The target is GTP cyclohydrolase I from Bacillaceae.

Target sequence: MLVHETCSGLFTKPPVITTFPLDKTTSSDLVVIENIPFSSLCEHHFQPFVGTATIAYLPNDRVMGLSKGARVLDYFAARPQIQERLTNEVAAYLYEQLNAKGVFVIIKAEHYCMKVRGVKKHNSATITTASLGEIDKQDVLSSNQLATNLK

Starting minibinder sequence: GREEQARELREGFERLKRYRRENAGNPEPVRLAFNTFRKMLRYAEEELRGEPEYQRVKREFERLYEDFLRQ

Predicted complex (target, then binder):
């Protein structure tokens, strides 16, 4: 029996997210951070998967610094992973740490195939999503920026 | 504990070495695998720096990575 290779908490605590208060009244509007690059390793075959993430959230009383989304993504990606789990872990952590009304995370990545050396179809991508709270997936998915990221 | 986590990191490093050998003709995915493992080490440092096996894996990785970058 493998002892907890899939356990979270293999190395360090997740990063603390620096946030900034919103001005009074002005923003319950969706914040979208696009094109966050990442790489990770598939836990089954240790092959890379690489791509971009989009983090969208509906703030309550604070917003995060733009670099902090990338840091959270890198933390959870820096271990053997499954793309769906990576997506869910990032969404869950941001939802808790931002005290956001809702969070929606999209990850689009290409997975390198170890069985077909020299033949890699880089136009083939897997998209996973995770949402928590009061966020309308359609508002995020209908953006021109999402359509551009999918190309 | 920490000793087991360091052994898991060793196993990952052995998989990285295997991946490099099996994909010698494909430097881009190998470079990505190295860069991702390097990030794993960076996040592991604070907790595992006192473990001898971690320190051995770290040194071996740095040497292998330098050799890879010279290619």
């Amino acid at each position: 029996m493998l002892v907890h290779e899939t356990c979270s908490g293999l190395f360090t605590k997740p990063p603390v997210i620096t946030t900034f208060p919103l001005d009074k009244t002005t923003s319950s509007d969706l914040v979208v951070i696009e094109n966050i690059p990442f790489s990770s390793l598939c836990e089954h075959h240790f092959q890379p998967f690489v791509g971009t993430a989009t983090i969208a959230y509906l703030p309550n009383d604070r917003v995060m610094g733009l670099s902090k989304g990338a840091r959270v993504l890198d933390y959870f990606a820096a271990r053997p992973q499954i793309q769906e789990r990576l997506t869910n872990e990032v969404a869950a952590y941001l939802y808790e740490q931002l005290n956001a009304k809702g969070v929606f995370v999209i990850i689009k990545a290409e997975h390198y195939c170890m069985k077909v050396r020299g033949v890699k179809k880089h136009n083939s991508a897997t998209i996973t999503t995770a949402s928590l709270g009061e966020i309308d997936k359609q508002d995020v998915l209908s953006s021109n920026q999402l359509a551009t990221n999918l190309k | 504990g920490r000793e087991e986590q360091a052994r898991e990191l060793r196993e990952g490093f052995e998989r990285l070495k295997r991946y490099r050998r099996e994909n010698a003709g494909n430097p881009e995915p190998v470079r990505l695998a190295f860069n991702t493992f390097r990030k794993m080490l960076r996040y592991a440092e604070e907790e595992l720096r006192g473990e001898p096996e971690y320190q051995r894996v770290k040194r071996e990785f740095e040497r292998l990575y330098e050799d890879f970058l010279r290619q």

All structures and binding effects described here are inferred by computation rather than measured.

A change is made to the starting binder, which serves as the baseline: Y43D. The predicted outcome for binding is a decline. Y43, in binder helix 2, lies against target D74, Y75 and A78, whereas the mutant cannot be placed reliably on the target. Aspartate removes the aromatic ring and brings a negative charge near target D74, and either effect could be responsible.

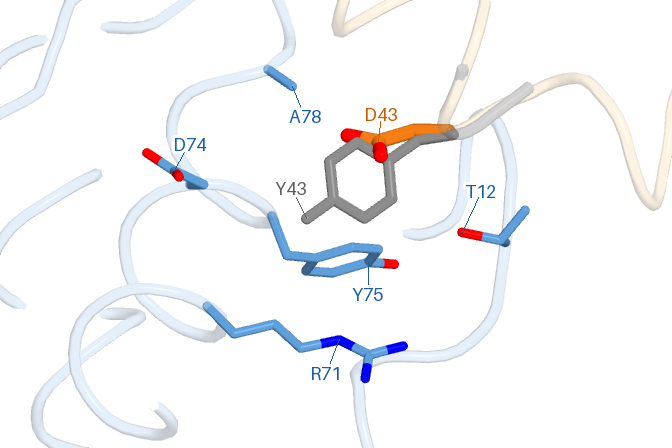
Y43D overlaid on the baseline pose near target D74, Y75 and A78, with the old side chain in gray, the new one in orange and target residues in blue. The close-ups each come from a single predicted structure, whose polar contacts are dashed; the text counts only contacts that most of the models share.

When it comes to N23Q, predicted binding gets much worse. N23, in binder helix 1, only grazes target M114, and the glutamine design has no dependable bound structure. The mutation keeps the amide and adds just a methylene group, so this faint contact does not explain so large a loss.

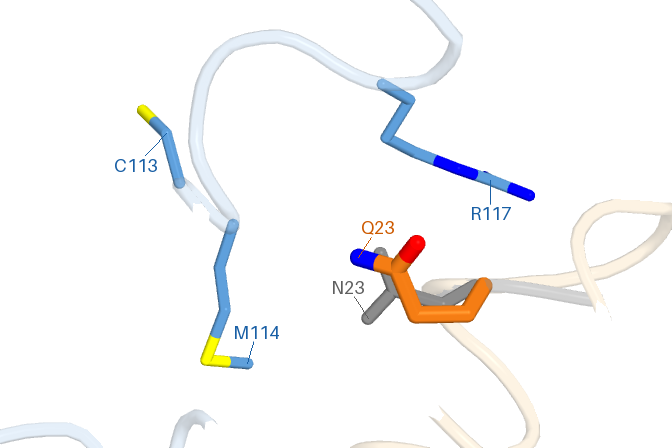
N23Q overlaid on the baseline pose, with target C113, M114 and R117.

When N26R is introduced into the baseline, modelled binding is greatly weakened. N26 sits in a binder loop, just within reach of target R117 and G118. The position of the mutant is uncertain, but a long, positively charged side chain here could be repelled by target R117.

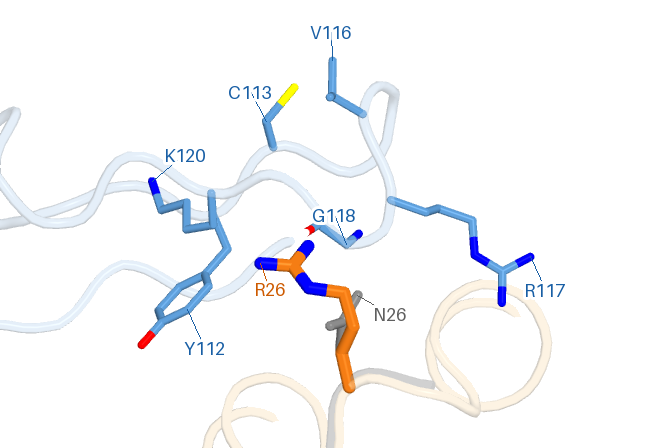
N26R overlaid on the baseline pose, with target V116, R117, G118 and K120.

Carrying Q5D, the binder is expected to attach much less firmly. Q5, in binder helix 1, forms a hydrogen bond with the backbone of target G9, and no clear binding mode emerges once it is replaced. Aspartate is shorter and lacks the amide hydrogen-bond donor, so it probably cannot make the same link.

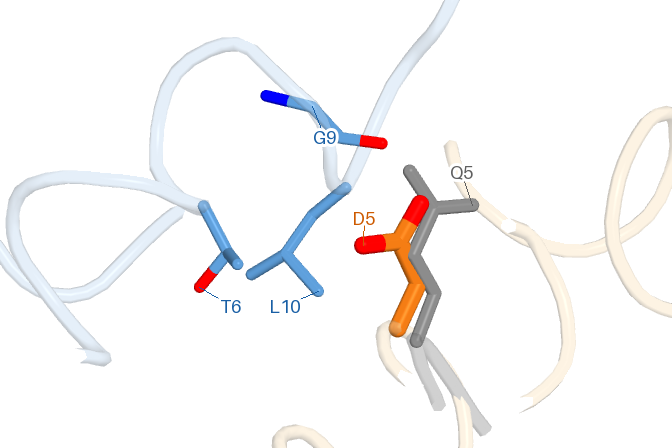
Q5D with target T6, G9 and L10.

The next design carries N23W, and the predicted outcome is a decline in binding. The light contact between binder N23 and target M114 gives way to a poorly defined complex. Tryptophan costs less than the smaller glutamine does, so bulk alone does not account for the preference for asparagine.

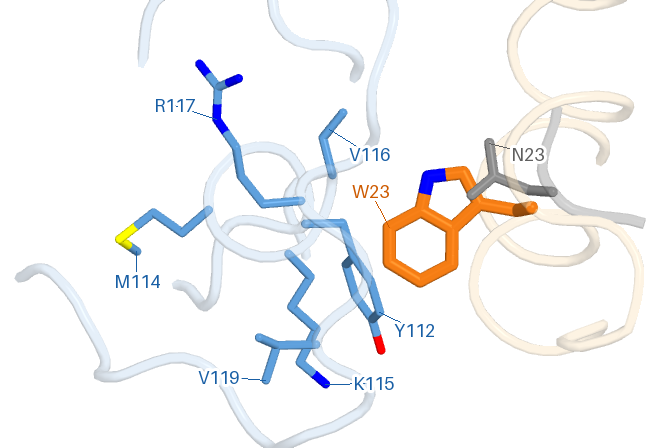
N23W with target Y112, M114, V116 and R117.

With L16K, computed binding gets much worse. L16, in binder helix 1, brushes target F46, and the lysine design cannot be positioned with confidence. Although the original contact is light, leucine may help maintain a nonpolar surface around the target ring, where a charge would be costly to bury.

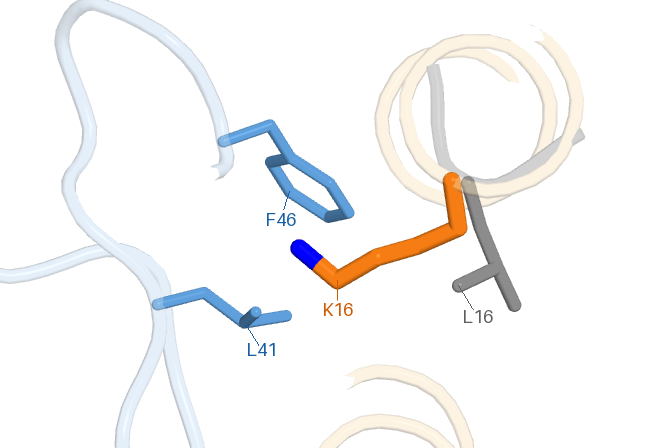
L16K overlaid on the baseline pose, with target L41 and F46.

When T36D is introduced into the baseline, predicted binding is sharply weakened. T36, in binder helix 2, hydrogen-bonds to target S39 and rests against S40 and L41 of the same target strand. The mutant yields no trustworthy complex. A plausible reason is that aspartate would have to shed water to fit against this strand, with no positive partner to compensate.

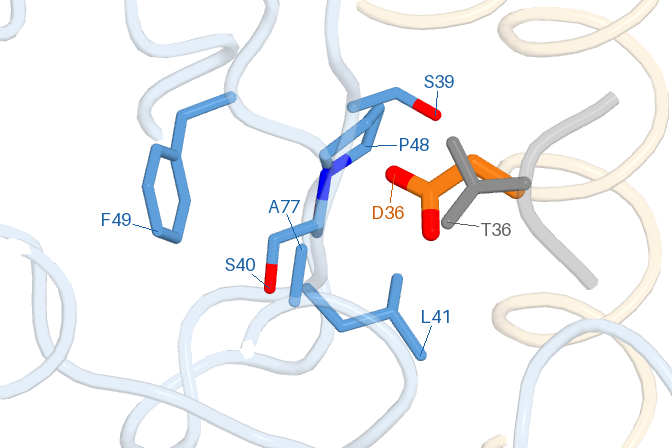
T36D with target S39, S40, L41 and A77.

Carrying Y43E, the binder is predicted to attach less firmly. No reliable arrangement replaces the packing of tyrosine against target D74, Y75 and A78. Glutamate reaches farther than aspartate but also falls short of the baseline, which suggests that this patch of target helix suits an aromatic ring better than an acid of either length.

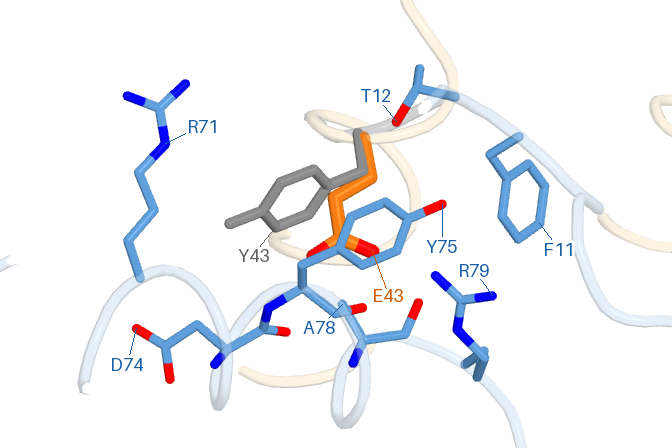
Y43E overlaid on the baseline pose, with target F11, D74, Y75 and A78.

A mutation is made in binder helix 1: E22W. The computed outcome for binding is a decline. E22 makes only glancing contact with target M114, and the bound structure of the mutant is uncertain. Tryptophan can pack well against methionine in general, but no benefit appears here, and the contacts leave the loss unexplained.

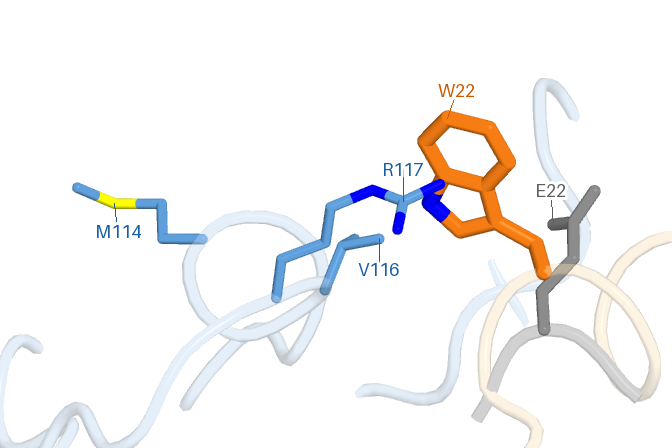
E22W with target M114, V116 and R117.

When it comes to R15K, predicted binding gets better. R15, in binder helix 1, hydrogen-bonds to the backbone of target E43 and lies against target F46, and lysine preserves both interactions. Elsewhere, binder F37 gains contact with target F46. The slimmer lysine may let neighboring side chains settle around that ring while keeping a positive hydrogen-bond donor in place. The R15K design becomes the baseline.

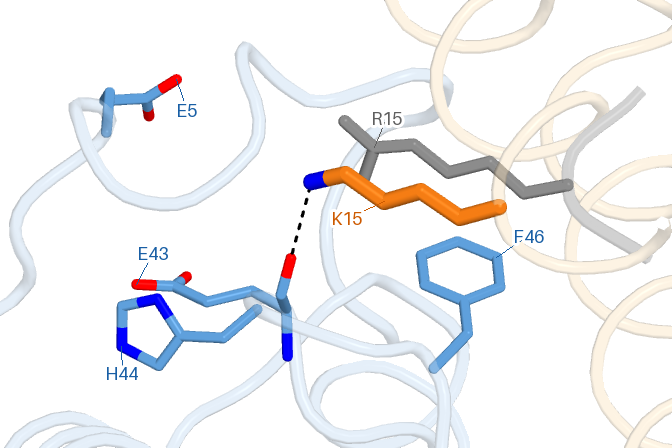
R15K with target E43, H44 and F46.

When M40D is introduced into this baseline, modelled binding is greatly weakened. M40, in binder helix 2, nestles against target A78, R79 and P80, whereas the aspartate design has no well-defined placement. Target R79 might seem to invite an acid, but the result suggests that the site depends on the reach and nonpolar surface of methionine.

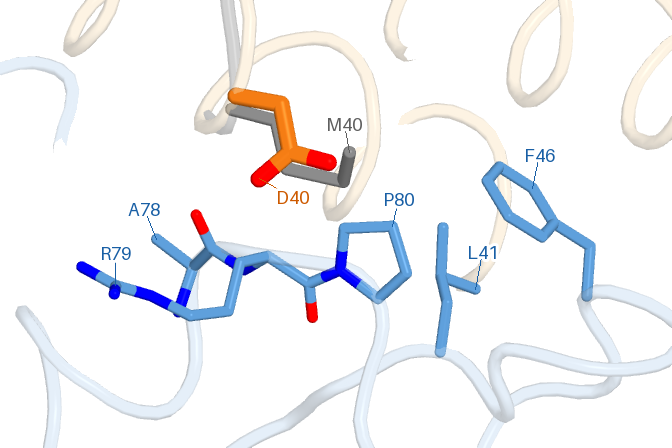
M40D overlaid on the baseline pose, with target A78, R79 and P80.

Carrying L32F, the binder is expected to attach about as firmly as before. At this helix 2 position, leucine and phenylalanine both cover target P48, V50 and Y112. The design gains hydrogen bonds from binder E28 to target Y112 and from binder E47 to target T12, along with packing of binder Y43 against target D74, yet these bring no clear net benefit. The patch appears to accept either hydrophobic side chain, and the baseline keeps L32.

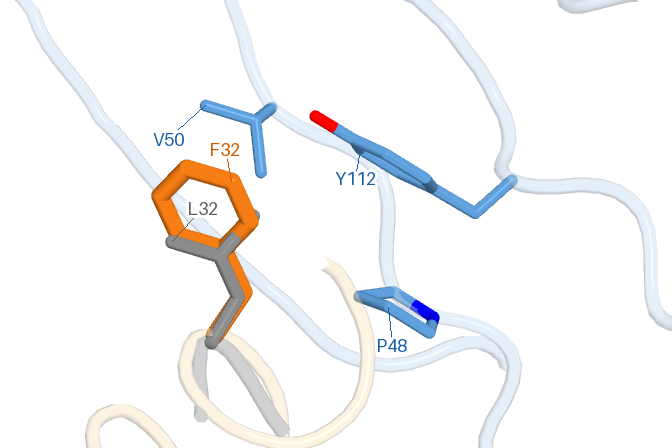
L32F with target P48, V50 and Y112.

The next design carries F37L, and the predicted outcome is a steep decline in binding. In the baseline, F37 of binder helix 2 rests against target F46, but with leucine the complex is no longer reliably defined. Since leucine is also nonpolar, hydrophobicity alone seems insufficient here, and the flat shape of the ring may matter.

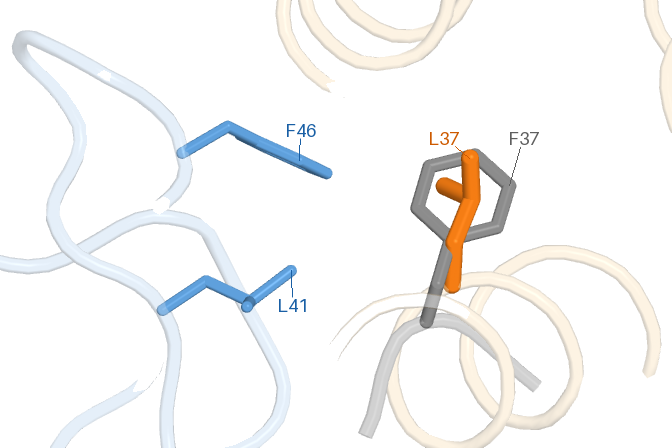
F37L with target L41 and F46.

With K15Q, computed binding gets much worse. Binder K15 bonds to the backbone of target E43 and leans on target F46, while the glutamine design finds no convincing binding mode. Glutamine can donate a hydrogen bond, but it is shorter than lysine or arginine and is uncharged. The position therefore appears to favor length, positive charge or both.

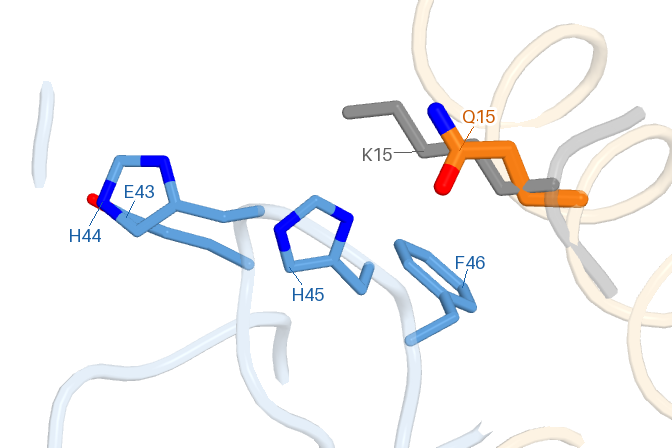
K15Q with target E43, H44, H45 and F46.

When F37G is introduced into the baseline, predicted binding is weakened. The packing against target F46 disappears, and glycine makes no lasting contact with the target. Binder Q5 gains packing against target G9, and binder R42 forms a salt bridge with target D74. These gains may soften the loss of the ring, although the contacts do not establish why glycine is less damaging than leucine.

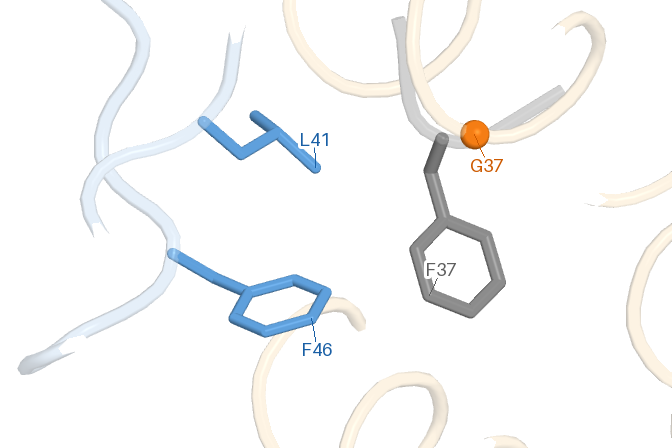
F37G with target L41 and F46.

Carrying A33K, the binder is expected to attach far less firmly. A33, in binder helix 2, lightly meets target L41, F46 and P48, and the mutant cannot be located on the target with any certainty. Alanine faces a nonpolar cluster that probably offers neither room for lysine nor a partner for its charge.

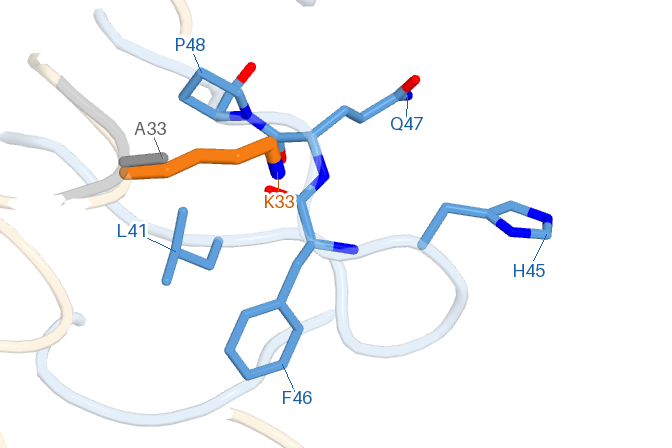
A33K overlaid on the baseline pose, with target L41, F46 and P48.

A mutation is made in binder helix 2: T36V. The predicted outcome for binding is a large improvement. Valine gives up the hydrogen bond to target S39 and packs against that residue instead, while staying in contact with target S40 and L41. Relative to the baseline, binder Q5 gains packing against target L10, binder P29 regains its starting contact with target P48, and binder E47 gains a hydrogen bond to the backbone of target T12.

Valine has nearly the shape of threonine, with a methyl group in place of the hydroxyl. Together with T36D, this result suggests a sheltered site where burying a polar group costs more than its hydrogen bond returns. T36V joins R15K in the baseline.

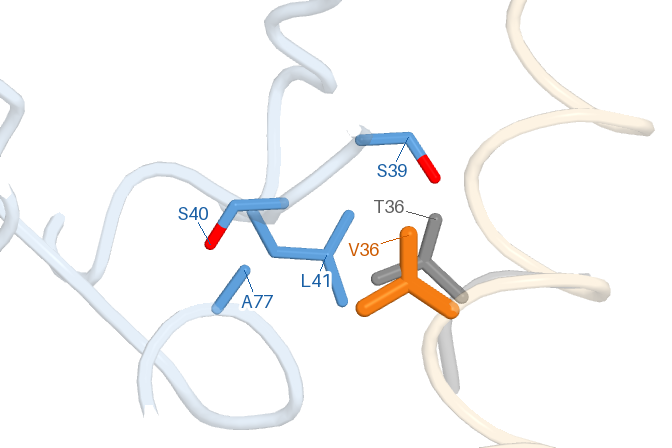
T36V with target S39, S40, L41 and A77.

When it comes to P29Q, modelled binding gets much worse. P29, near the start of binder helix 2, fits against target P48 and Y112, whereas glutamine retains only the Y112 contact. Farther along the helix, binder E47 loses its hydrogen bonds to the backbone and side chain of target T12. That distant loss suggests that the compact, rigid proline helps seat the whole helix, and the baseline keeps P29.

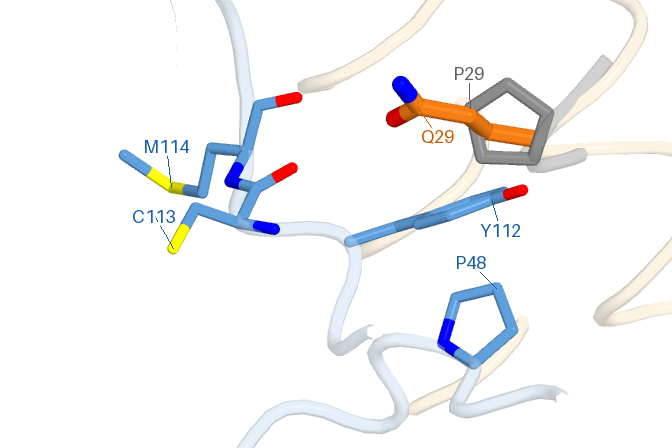
P29Q with target P48, Y112 and M114.

When G12N is introduced into the baseline, predicted binding is improved. G12, in binder helix 1, scarcely reaches target F46, while asparagine packs against target F46 and P80. Binder K15 loses its hydrogen bond to the backbone of target E43, and binder A44 loses contact with target F11. Filling the space left by glycine apparently outweighs these losses, and G12N is carried forward.

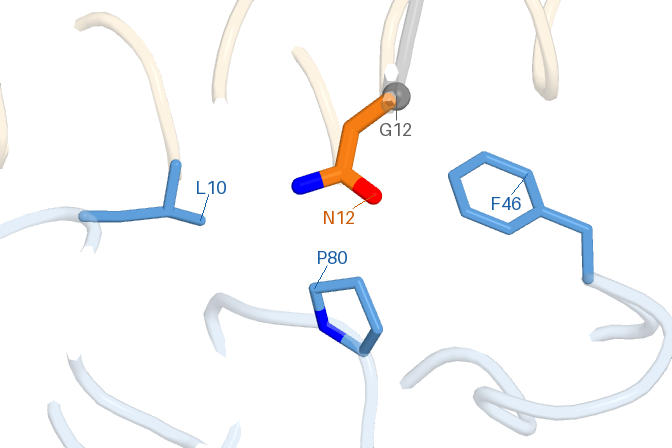
G12N with target L10, F46 and P80.

The best design overall combines G12N, R15K and T36V. It is predicted to bind far better than the starting binder, and its interface is modelled with confidence.

Final binder sequence: GREEQARELRENFEKLKRYRRENAGNPEPVRLAFNVFRKMLRYAEEELRGEPEYQRVKREFERLYEDFLRQ

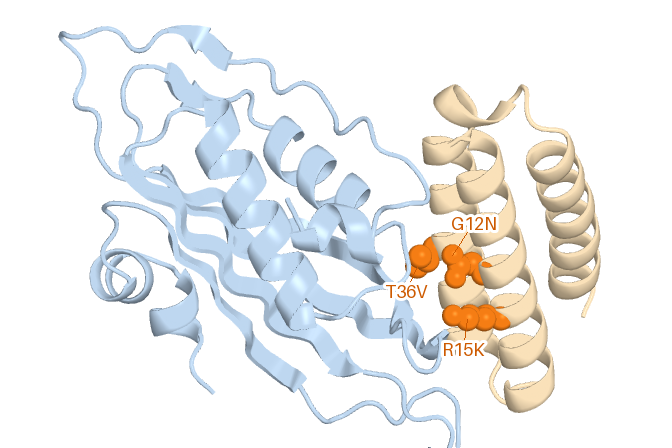
The final complex, with the target in pale blue, the binder in pale orange and the side chains introduced by G12N, R15K and T36V as orange spheres.

Against this target, the predictions favor a closely fitted, largely nonpolar center. On binder helix 2, this means valine at position 36 against target S39, S40 and L41, a small residue at 33, and a long nonpolar side chain such as methionine at 40 against target A78, R79 and P80. Proline at 29 and either leucine or phenylalanine at 32 cover the patch around target P48 and Y112. Phenylalanine is preferred at 37, and tyrosine at 43 lies against target F11, D74, Y75 and A78.

On binder helix 1, the favored side chains surround target F46: asparagine at 12, lysine at 15, leucine at 16 and the untested tyrosine at 19. Polar contacts complete the modelled interface, with binder Q5 bonding to the backbone of target G9 and L10. Binder E28 pairs with target Y112, binder K39 with target D74, and binder E46 and E47 with the target loop around T12 and K13, although no design tests these charged residues directly.

The predictions disfavor acids at binder positions 5, 36, 40 and 43, lysine at 16 and 33, and arginine at 26. They also disfavor glutamine at 15 or 29, loss of the ring at 37, and the larger side chains tried at 22 and 23. What they reward are modest adjustments that refine the packing around target F46 and along the target strand from S39 to L41.